# Side-chain swaps in a minibinder for a GCN5-related N-acetyltransferase

The target is a GCN5-related N-acetyltransferase from *Rhodoferax ferrireducens*.

Target sequence: MSLPNPHDAMQSLEQAIACGEVRLQKGRVDPTLWMTVDKPNGEMRLTYVRLEASKVVALVMAIACDPYESKPCFNLGYAVAEPCRRKGYAKEIVKSAIAEMKTGFGGAGIVEFYVEAIVGEDNLASIRVAEQVISTSFNSKPDGFTGVPIRQYLLRVAGDTVIHTPK

Starting binder sequence: MLSREEFIEKLIEIFSNNSIGELHAVLAVAIKVSNYLKGFSKEERKEFWRELIKKLEESGVDRDLYSYLYQFVDDE

Predicted structure:
């Protein structure tokens, strides 16, 4: 499966916001975060957005993918606008998005799920973010579409004490 | 295994038990419906979504919330 490009999603969302074609809702955990839901190409997507003066500063996309360990799994894509890079925005918004997912899906009866980031080994910036906010370890495999090796970073998110047992 | 009616009731409960306008509930329902409808035709899936939306409206679920679900019906 070819994953959507978060930079293209950023441009599309900015245009949709400007035209009034998208409905945004404030985050429940972080009210400075905006959220929306859509179904591009038949795939369910939640998008978390930082805005400044109507410009998209940073975003995270969460797309439901095949279950992992029989639990829901969401692929995360993230991007930061060029002028805002290297200021910690990607790390911050990914953390905020995961917190929103934990609260929101937990309230909807999804109390255990996984988030994953699929990152090409040539994308050092995204690797650094994934290592800081998703997992210090990853699974390696080749990408069938590009031939560039990829890393799968995976994080289990759970809201009850049974799942929080220390390892 | 839940009957169709029992399944729809559980979906309605997700919206009724959560904050109005909670987008994660929308996605949670969409995931559960997608799993339930594995093997259904495109038209059968559309008809299920229409039935669910109608039942949400009849149950008093917030119109702003189920308006998001129209994205899953108007797949042209």
């Amino acid at each position: 499966m070819s994953l959507p490009n978060p930079h293209d999603a950023m441009q599309s969302l900015e245009q949709a916001i400007a035209c009034g074609e998208v409905r945004l809702q404030k985050g429940r955990v972080d009210p400075t975060l905006w959220m929306t839901v859509d179904k591009p190409n038949g795939e369910m997507r939640l998008t978390y957005v930082r805005l400044e003066a109507s410009k998209v500063v940073a975003l995270v996309m969460a797309i439901a993918c095949d279950p992992y360990e029989s639990k829901p799994c969401f692929n995360l894509g993230y991007a930061v606008a060029e002028p805002c890079r290297r200021k910690g925005y990607a790390k911050e918004i990914v953390k905020s998005a995961i917190a929103e997912m934990k609260t929101g899906f937990g309230g909807a009866g999804i109390v255990e799920f996984y988030v994953e980031a699929i990152v090409g080994e040539d994308n050092l910036a995204s690797i650094r973010v994934a290592e800081q906010v998703i997992s210090t370890s990853f699974n390696s495999k080749p990408d069938g579409f590009t031939g560039v090796p990829i890393r799968q970073y995976l994080l289990r998110v759970a809201g009850d004490t049974v799942i929080h047992t220390p390892k | 295994m839940l009957s169709r009616e029992e399944f729809i009731e559980k979906l309605i409960e997700i919206f009724s038990n959560n904050s109005i306008g909670e987008l994660h509930a929308v996605l949670a329902v969409a995931i559960k419906v997608s799993n339930y409808l594995k093997g259904f035709s495109k038209e059968e899936r559309k008809e299920f979504w229409r039935e669910l939306i109608k039942k949400l409206e009849e149950s008093g679920v917030d119109r702003d919330l189920y308006s998001y679900l129209y994205q899953f019906v108007d797949d042209e």

All structures and changes in binding described here are computed predictions, not measurements.

## Helix 2 and the target's strands

Round 1 changes binder leucine 23 to proline and valine 26 to isoleucine. Leu23 lies against target Gln25, Met35, Thr36 and Leu46, while Val26 has no lasting contact. The pair is predicted to stabilize the complex and gives the working design. Pro23 keeps Met35 and Thr36, and both new residues reach target Val37. Proline often suits a helix's first turn, although either swap could be responsible.

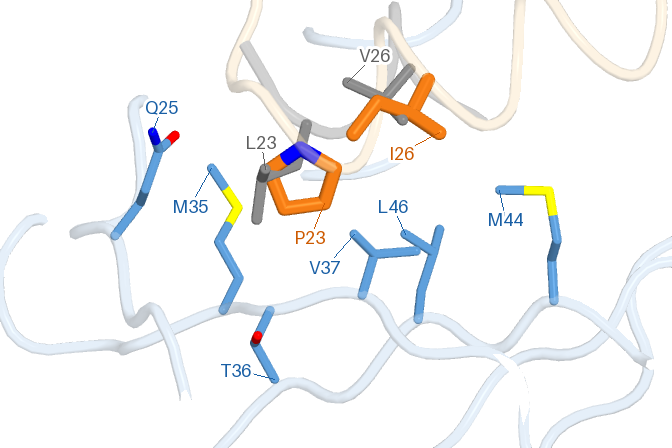
Leucine 23 to proline and valine 26 to isoleucine near target Met35, Thr36 and Val37, with old side chains gray, new ones orange and target residues blue. Only one of the repeated predictions is pictured each time, with dashes for its possible hydrogen bonds; the discussion ignores those that don't recur across predictions.

Round 2 shortens glutamate 22 to aspartate and glutamine 71 to asparagine. Glu22 forms a salt bridge with target Arg23 and hydrogen bonds with Gln25; Gln71 touches target Lys39. The variant scores below the working design and is dropped. Asp22 pairs with target Arg28 instead, and Asn71 loses contact, so shorter reach at either site may be the cost.

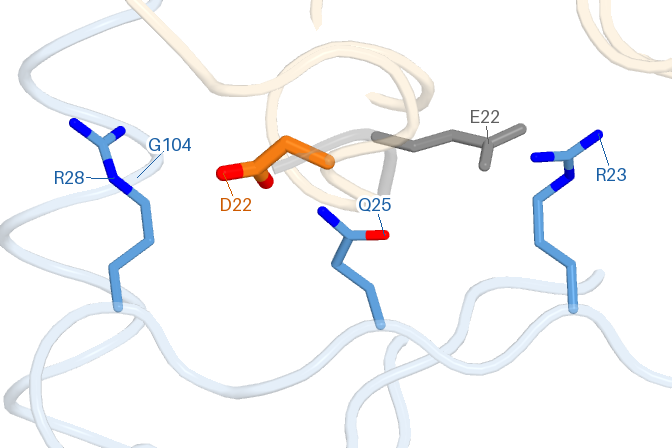
Glutamate 22 to aspartate, with target Arg23, Gln25 and Arg28.

Round 3 makes one swap, leucine 27 to phenylalanine, at a helix 2 position resting on target Met44, Leu46, Phe74 and Phe105. It is predicted to stabilize the complex and is carried forward. The ring retains those partners and adds Arg45 and Ala64, probably filling this largely hydrophobic pocket more completely.

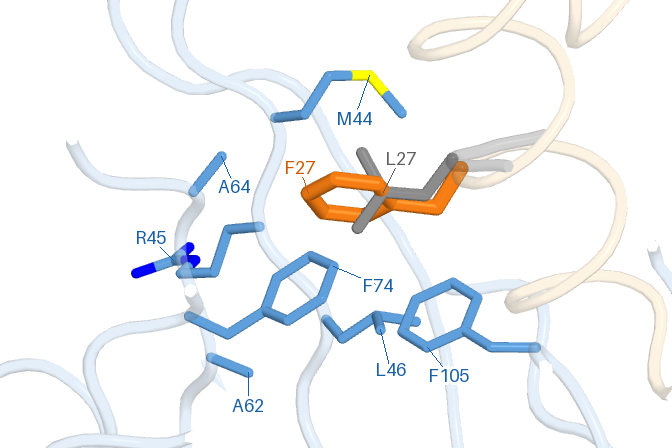
Leucine 27 to phenylalanine among target Met44, Leu46, Ala64, Phe74 and Phe105.

Round 4 combines glycine 21 to proline, proline 23 to serine, histidine 24 to methionine and aspartate 75 to glutamate. Gly21 grazes the target, Pro23 covers target residues 35 to 37, His24 hydrogen-bonds to target Tyr48 amid nonpolar contacts, and Asp75 is free. The variant scores level with the working design and is not adopted. Pro21 meets target Arg28 and Met35, Ser23 hydrogen-bonds to Gln25 and the Val37 backbone, and Glu75 reaches Lys39. Met24 gives up the Tyr48 bond, so gains and losses may cancel.

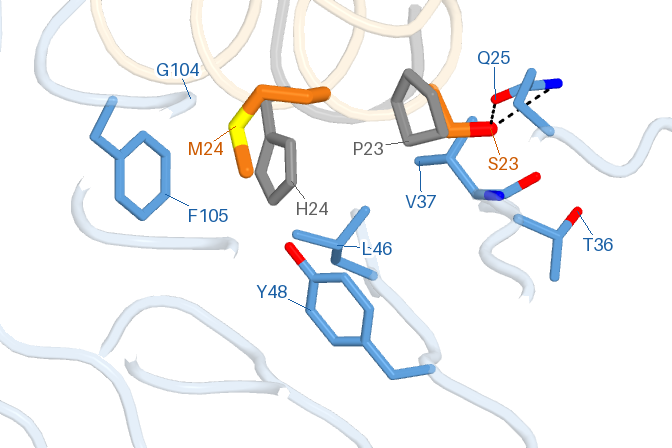
Histidine 24 to methionine and proline 23 to serine, with target Gln25, Val37, Tyr48 and Phe105.

Round 5 introduces asparagine 17 to aspartate, phenylalanine 27 to methionine, alanine 28 to isoleucine and glutamine 71 to leucine. Phe27 occupies its pocket and Ala28 touches target Phe105, whereas Asn17 and Gln71 only skim the target. The set is predicted to destabilize the complex substantially and is discarded. Met27 no longer reaches target Ala64. Ile28 adds target Ala108 and Ile110, but binder Ile31 and Lys32 lose their contacts with that loop region. Poorer pocket filling and crowding are both plausible.

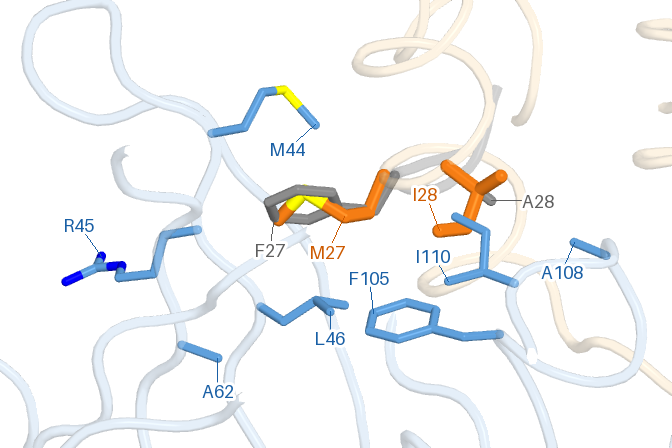
Phenylalanine 27 to methionine and alanine 28 to isoleucine, near target Met44, Phe105, Ala108 and Ile110.

Round 6 takes glutamate 22 to glutamine, phenylalanine 27 to histidine, leucine 65 to phenylalanine and tyrosine 68 to valine. Glu22 pairs with target Arg23, which Leu65 brushes; Phe27 sits in the pocket, and Tyr68 hydrogen-bonds to the target's Val37 backbone. This variant scores far below the working design. The salt bridge disappears, His27 misses target Arg45 and Ala64, and Phe65 and Val68 make only glancing contact. A polar ring in a hydrophobic pocket is a likely liability, though not the only one.

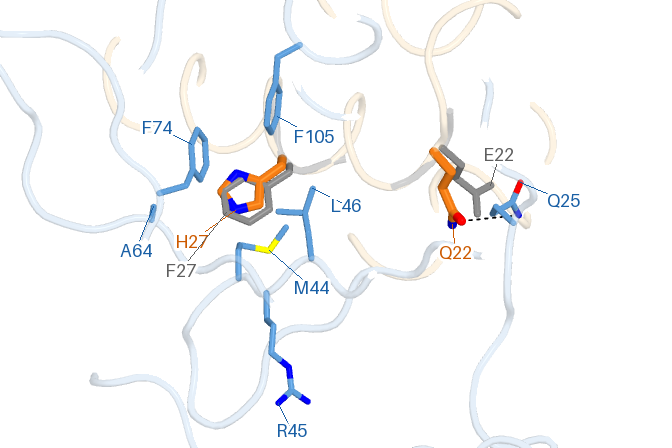
Phenylalanine 27 to histidine and glutamate 22 to glutamine, with target Gln25, Met44, Leu46 and Phe74.

## Flanking contacts and the loop before helix 2

Round 7 converts serine 19 to glycine and alanine 30 to glycine. Ser19 grazes target Arg28, and Ala30 rests on target Met44. The swaps are predicted to destabilize the complex and are not kept. Neither glycine holds a contact. Losing the Ala30 methyl group may matter both for packing and because glycine tends to weaken helices.

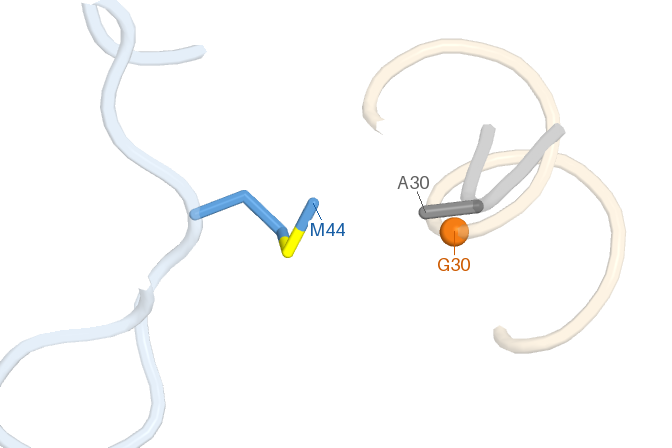
Alanine 30 to glycine beside target Met44.

In round 8, isoleucine 14 to lysine accompanies proline 23 to arginine. Ile14, in helix 1, contacts target Ala108, and Pro23 lies over target Met35, Thr36 and Val37. The result falls far below the working design. Lys14 hardly reaches the target, while the new arginine hydrogen-bonds to target Gln25 and the backbone of target Arg23 but abandons Met35 and Thr36. Long, charged side chains appear ill suited to one or both nonpolar sites.

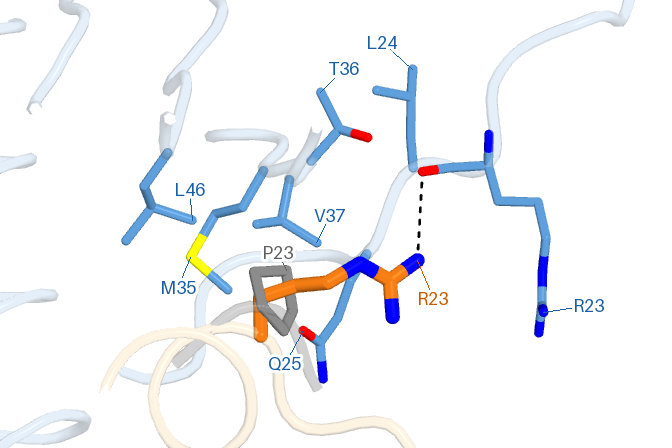
Proline 23 to arginine, with target Arg23, Gln25, Met35 and Val37.

Round 9 pairs serine 19 to glycine with tyrosine 68 to phenylalanine. Ser19 brushes target Arg28, and Tyr68, in helix 4, touches target Val37 and bonds to its backbone. Predicted stability is essentially unchanged, and the working design stands. Phe68 trades the hydrogen bond for broader contact with target Val37, Asp38 and Met44. Gly19 again touches nothing; its tolerance here points to position 30 as the problem in round 7, unless Phe68 masks a cost.

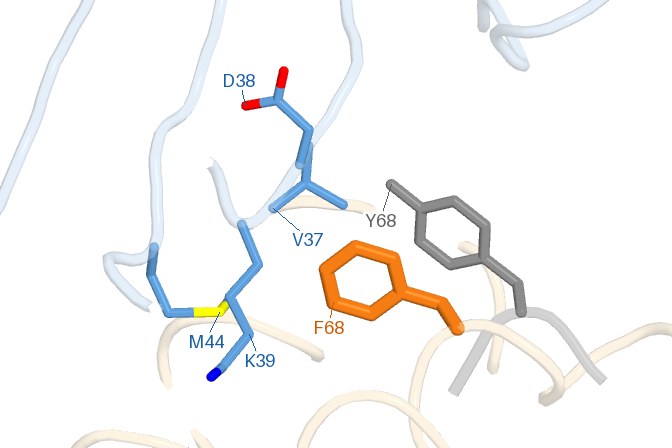
Tyrosine 68 to phenylalanine, with target Val37, Asp38 and Met44.

Round 10 brings together phenylalanine 15 to leucine, glycine 21 to proline, histidine 24 to glutamate and tyrosine 68 to phenylalanine. Phe15 has no steady partner and Gly21 only faint ones. His24 bonds to target Tyr48, and Tyr68 to the target's Val37 backbone. The combination scores above the working design and replaces it. Pro21 settles against target Arg28 and Met35, Phe68 adds Asp38 and Met44, and Leu15 remains out of contact. Glu24 preserves the Tyr48 bond, though close to the like charge of target Glu100. Added packing may help, but Pro21 and Phe68 each appeared in neutral rounds, and no swap can be credited alone.

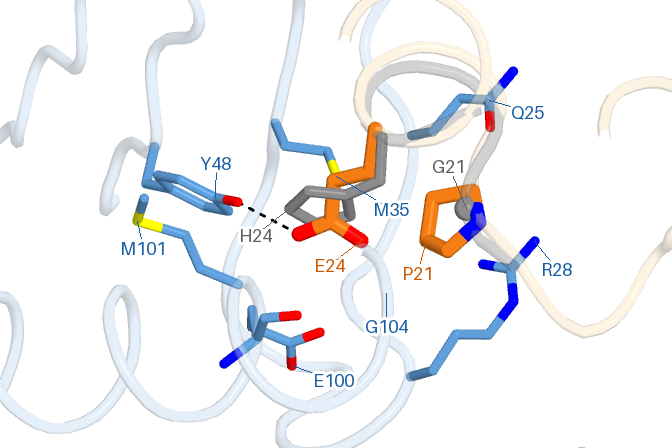
Histidine 24 to glutamate and glycine 21 to proline, with target Arg28, Met35, Tyr48 and Glu100.

Round 11 applies glutamate 24 to aspartate, phenylalanine 27 to histidine, alanine 30 to glycine and aspartate 64 to asparagine. Glu24 contacts target Met35, Leu46, Tyr48 and Phe105; Phe27 fills the pocket, Ala30 meets target Met44, and Asp64 forms a salt bridge with target Arg23. A large destabilization is predicted, and the set is rejected. Asp24 retains the Tyr48 bond but loses the other three partners. His27 misses Ala64, Gly30 scarcely touches Met44, and Asn64 cannot form the bridge. Thinner hydrophobic packing along helix 2 is the likely explanation.

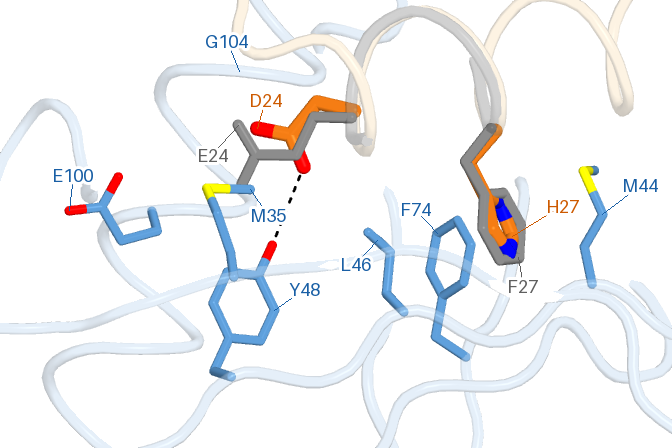
Phenylalanine 27 to histidine and glutamate 24 to aspartate, among target Met35, Leu46, Tyr48 and Phe74.

## Helix 4

Round 12 changes tyrosine 66 to arginine and serine 67 to glutamate, where neither original residue holds a target contact. The variant scores below the working design and is set aside. The new residues also stay clear of the target, and although some contacts shift elsewhere, they offer no clear explanation.

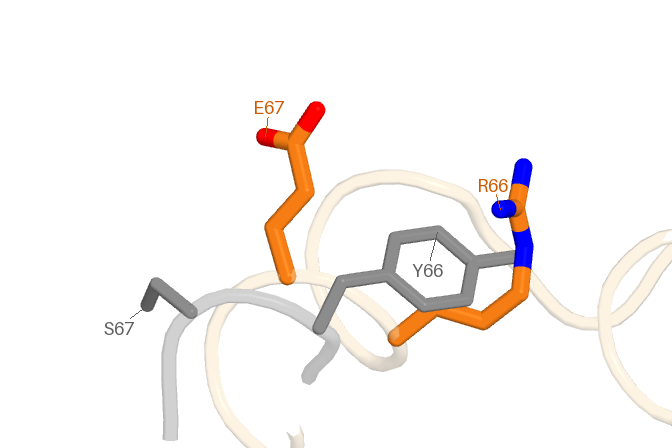
Tyrosine 66 to arginine and serine 67 to glutamate, with no target residue near enough to draw.

Round 13 tests aspartate 64 to tyrosine alongside tyrosine 66 to arginine. Asp64 pairs with target Arg23, and Tyr66 has no partner. The two are predicted to leave stability much as it was and are not retained. Tyr64 lies against Arg23 without a salt bridge, and Arg66 remains free. This hints that Glu67 caused the decline in round 12.

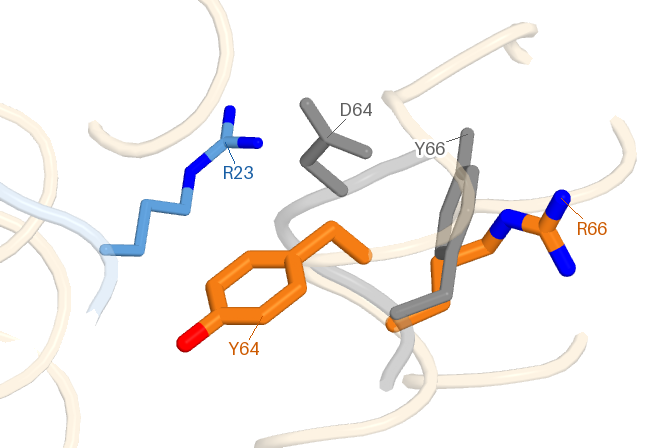
Aspartate 64 to tyrosine and tyrosine 66 to arginine, with target Arg23.

Round 14 isolates aspartate 64 to tyrosine, again replacing the partner of target Arg23. It scores on a par with the working design, which keeps Asp64. The ring still touches the arginine, so either the salt bridge contributes little or aromatic packing compensates for it.

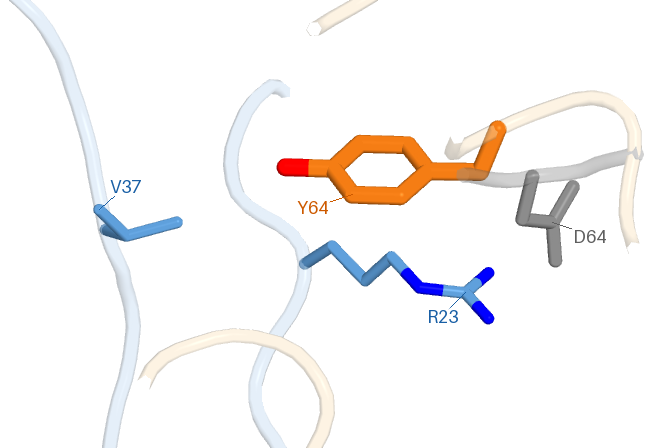
Aspartate 64 to tyrosine, near target Arg23 and Val37.

## Positions bracketing the helix 2 contacts

Round 15 changes only proline 21 to methionine, in the loop where proline rests on target Arg28 and Met35. The swap is predicted to destabilize the complex, so proline stays. Met21 makes a backbone hydrogen bond to target Gln25 but loses both packing partners. Proline probably supplies a closer fit and a stiffer loop.

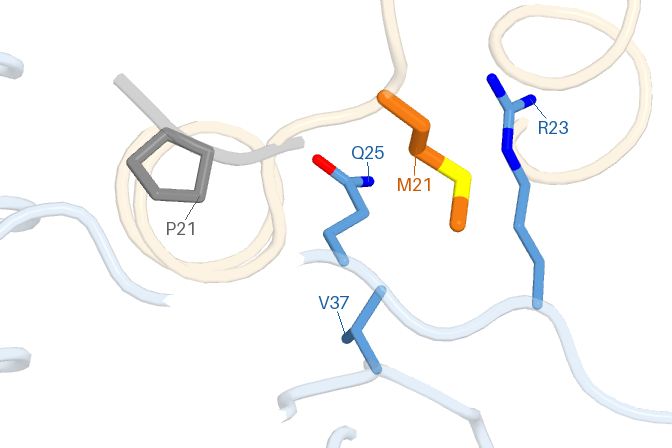
Proline 21 to methionine, with the old binder overlaid on the new pose near target Arg23, Gln25 and Val37.

Round 16 trims isoleucine 31 to valine at a position touching target Phe74 and Ile110. Predicted stability hardly moves, and Ile31 is retained. Val31 keeps Phe74 but loses Ile110, suggesting that the latter contact is dispensable.

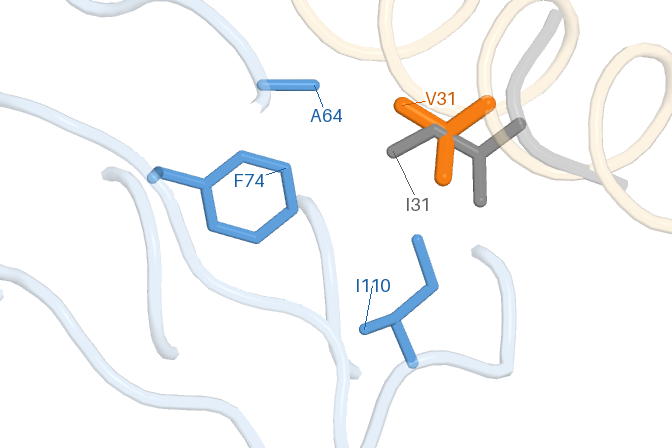
Isoleucine 31 to valine, with target Ala64, Phe74 and Ile110.

## The complete interface

The best design is that of round 10, which also carries the swaps from rounds 1 and 3. It scores far above the starting binder, and its interface is modelled with confidence.

Final binder sequence: MLSREEFIEKLIEILSNNSIPEPEAIFAVAIKVSNYLKGFSKEERKEFWRELIKKLEESGVDRDLYSFLYQFVDDE

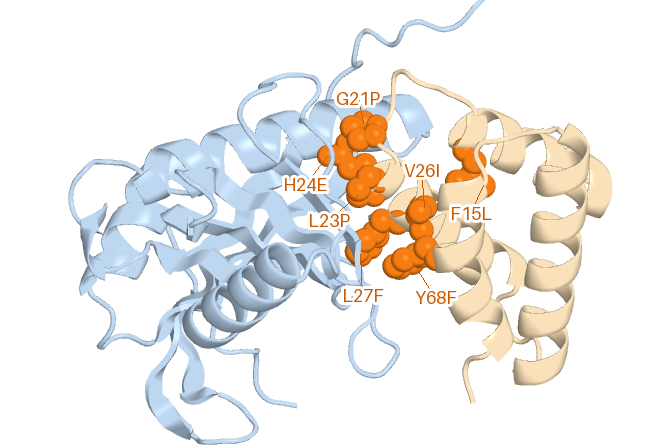
The final complex, with the target pale blue, the binder pale orange and side chains differing from the start as orange spheres.

The predictions favor an interface centered on binder helix 2. Position 27 has the clearest preference: phenylalanine, filling the pocket of target Met44, Leu46, Ala64, Phe74 and Phe105. Proline suits position 21, against target Arg28 and Met35, and a compact residue suits position 23, over the target's Met35 to Val37 strand. Position 24 appears best served by a side chain that both packs on target Met35, Leu46 and Phe105 and hydrogen-bonds to Tyr48.

Evidence from combined swaps also supports Ile14 against target Ala108, Glu22 at Gln25, Ala30 on Met44, and an aromatic residue at 68 over Val37. Position 31 accepts isoleucine or valine, and position 64 aspartate or tyrosine.

The predictions disfavor leucine at 27 and methionine at 21. Less certainly, they argue against histidine or methionine at 27, aspartate at 22 or 24, glycine at 30, glutamate at 67, and long positively charged side chains at 14 or 23.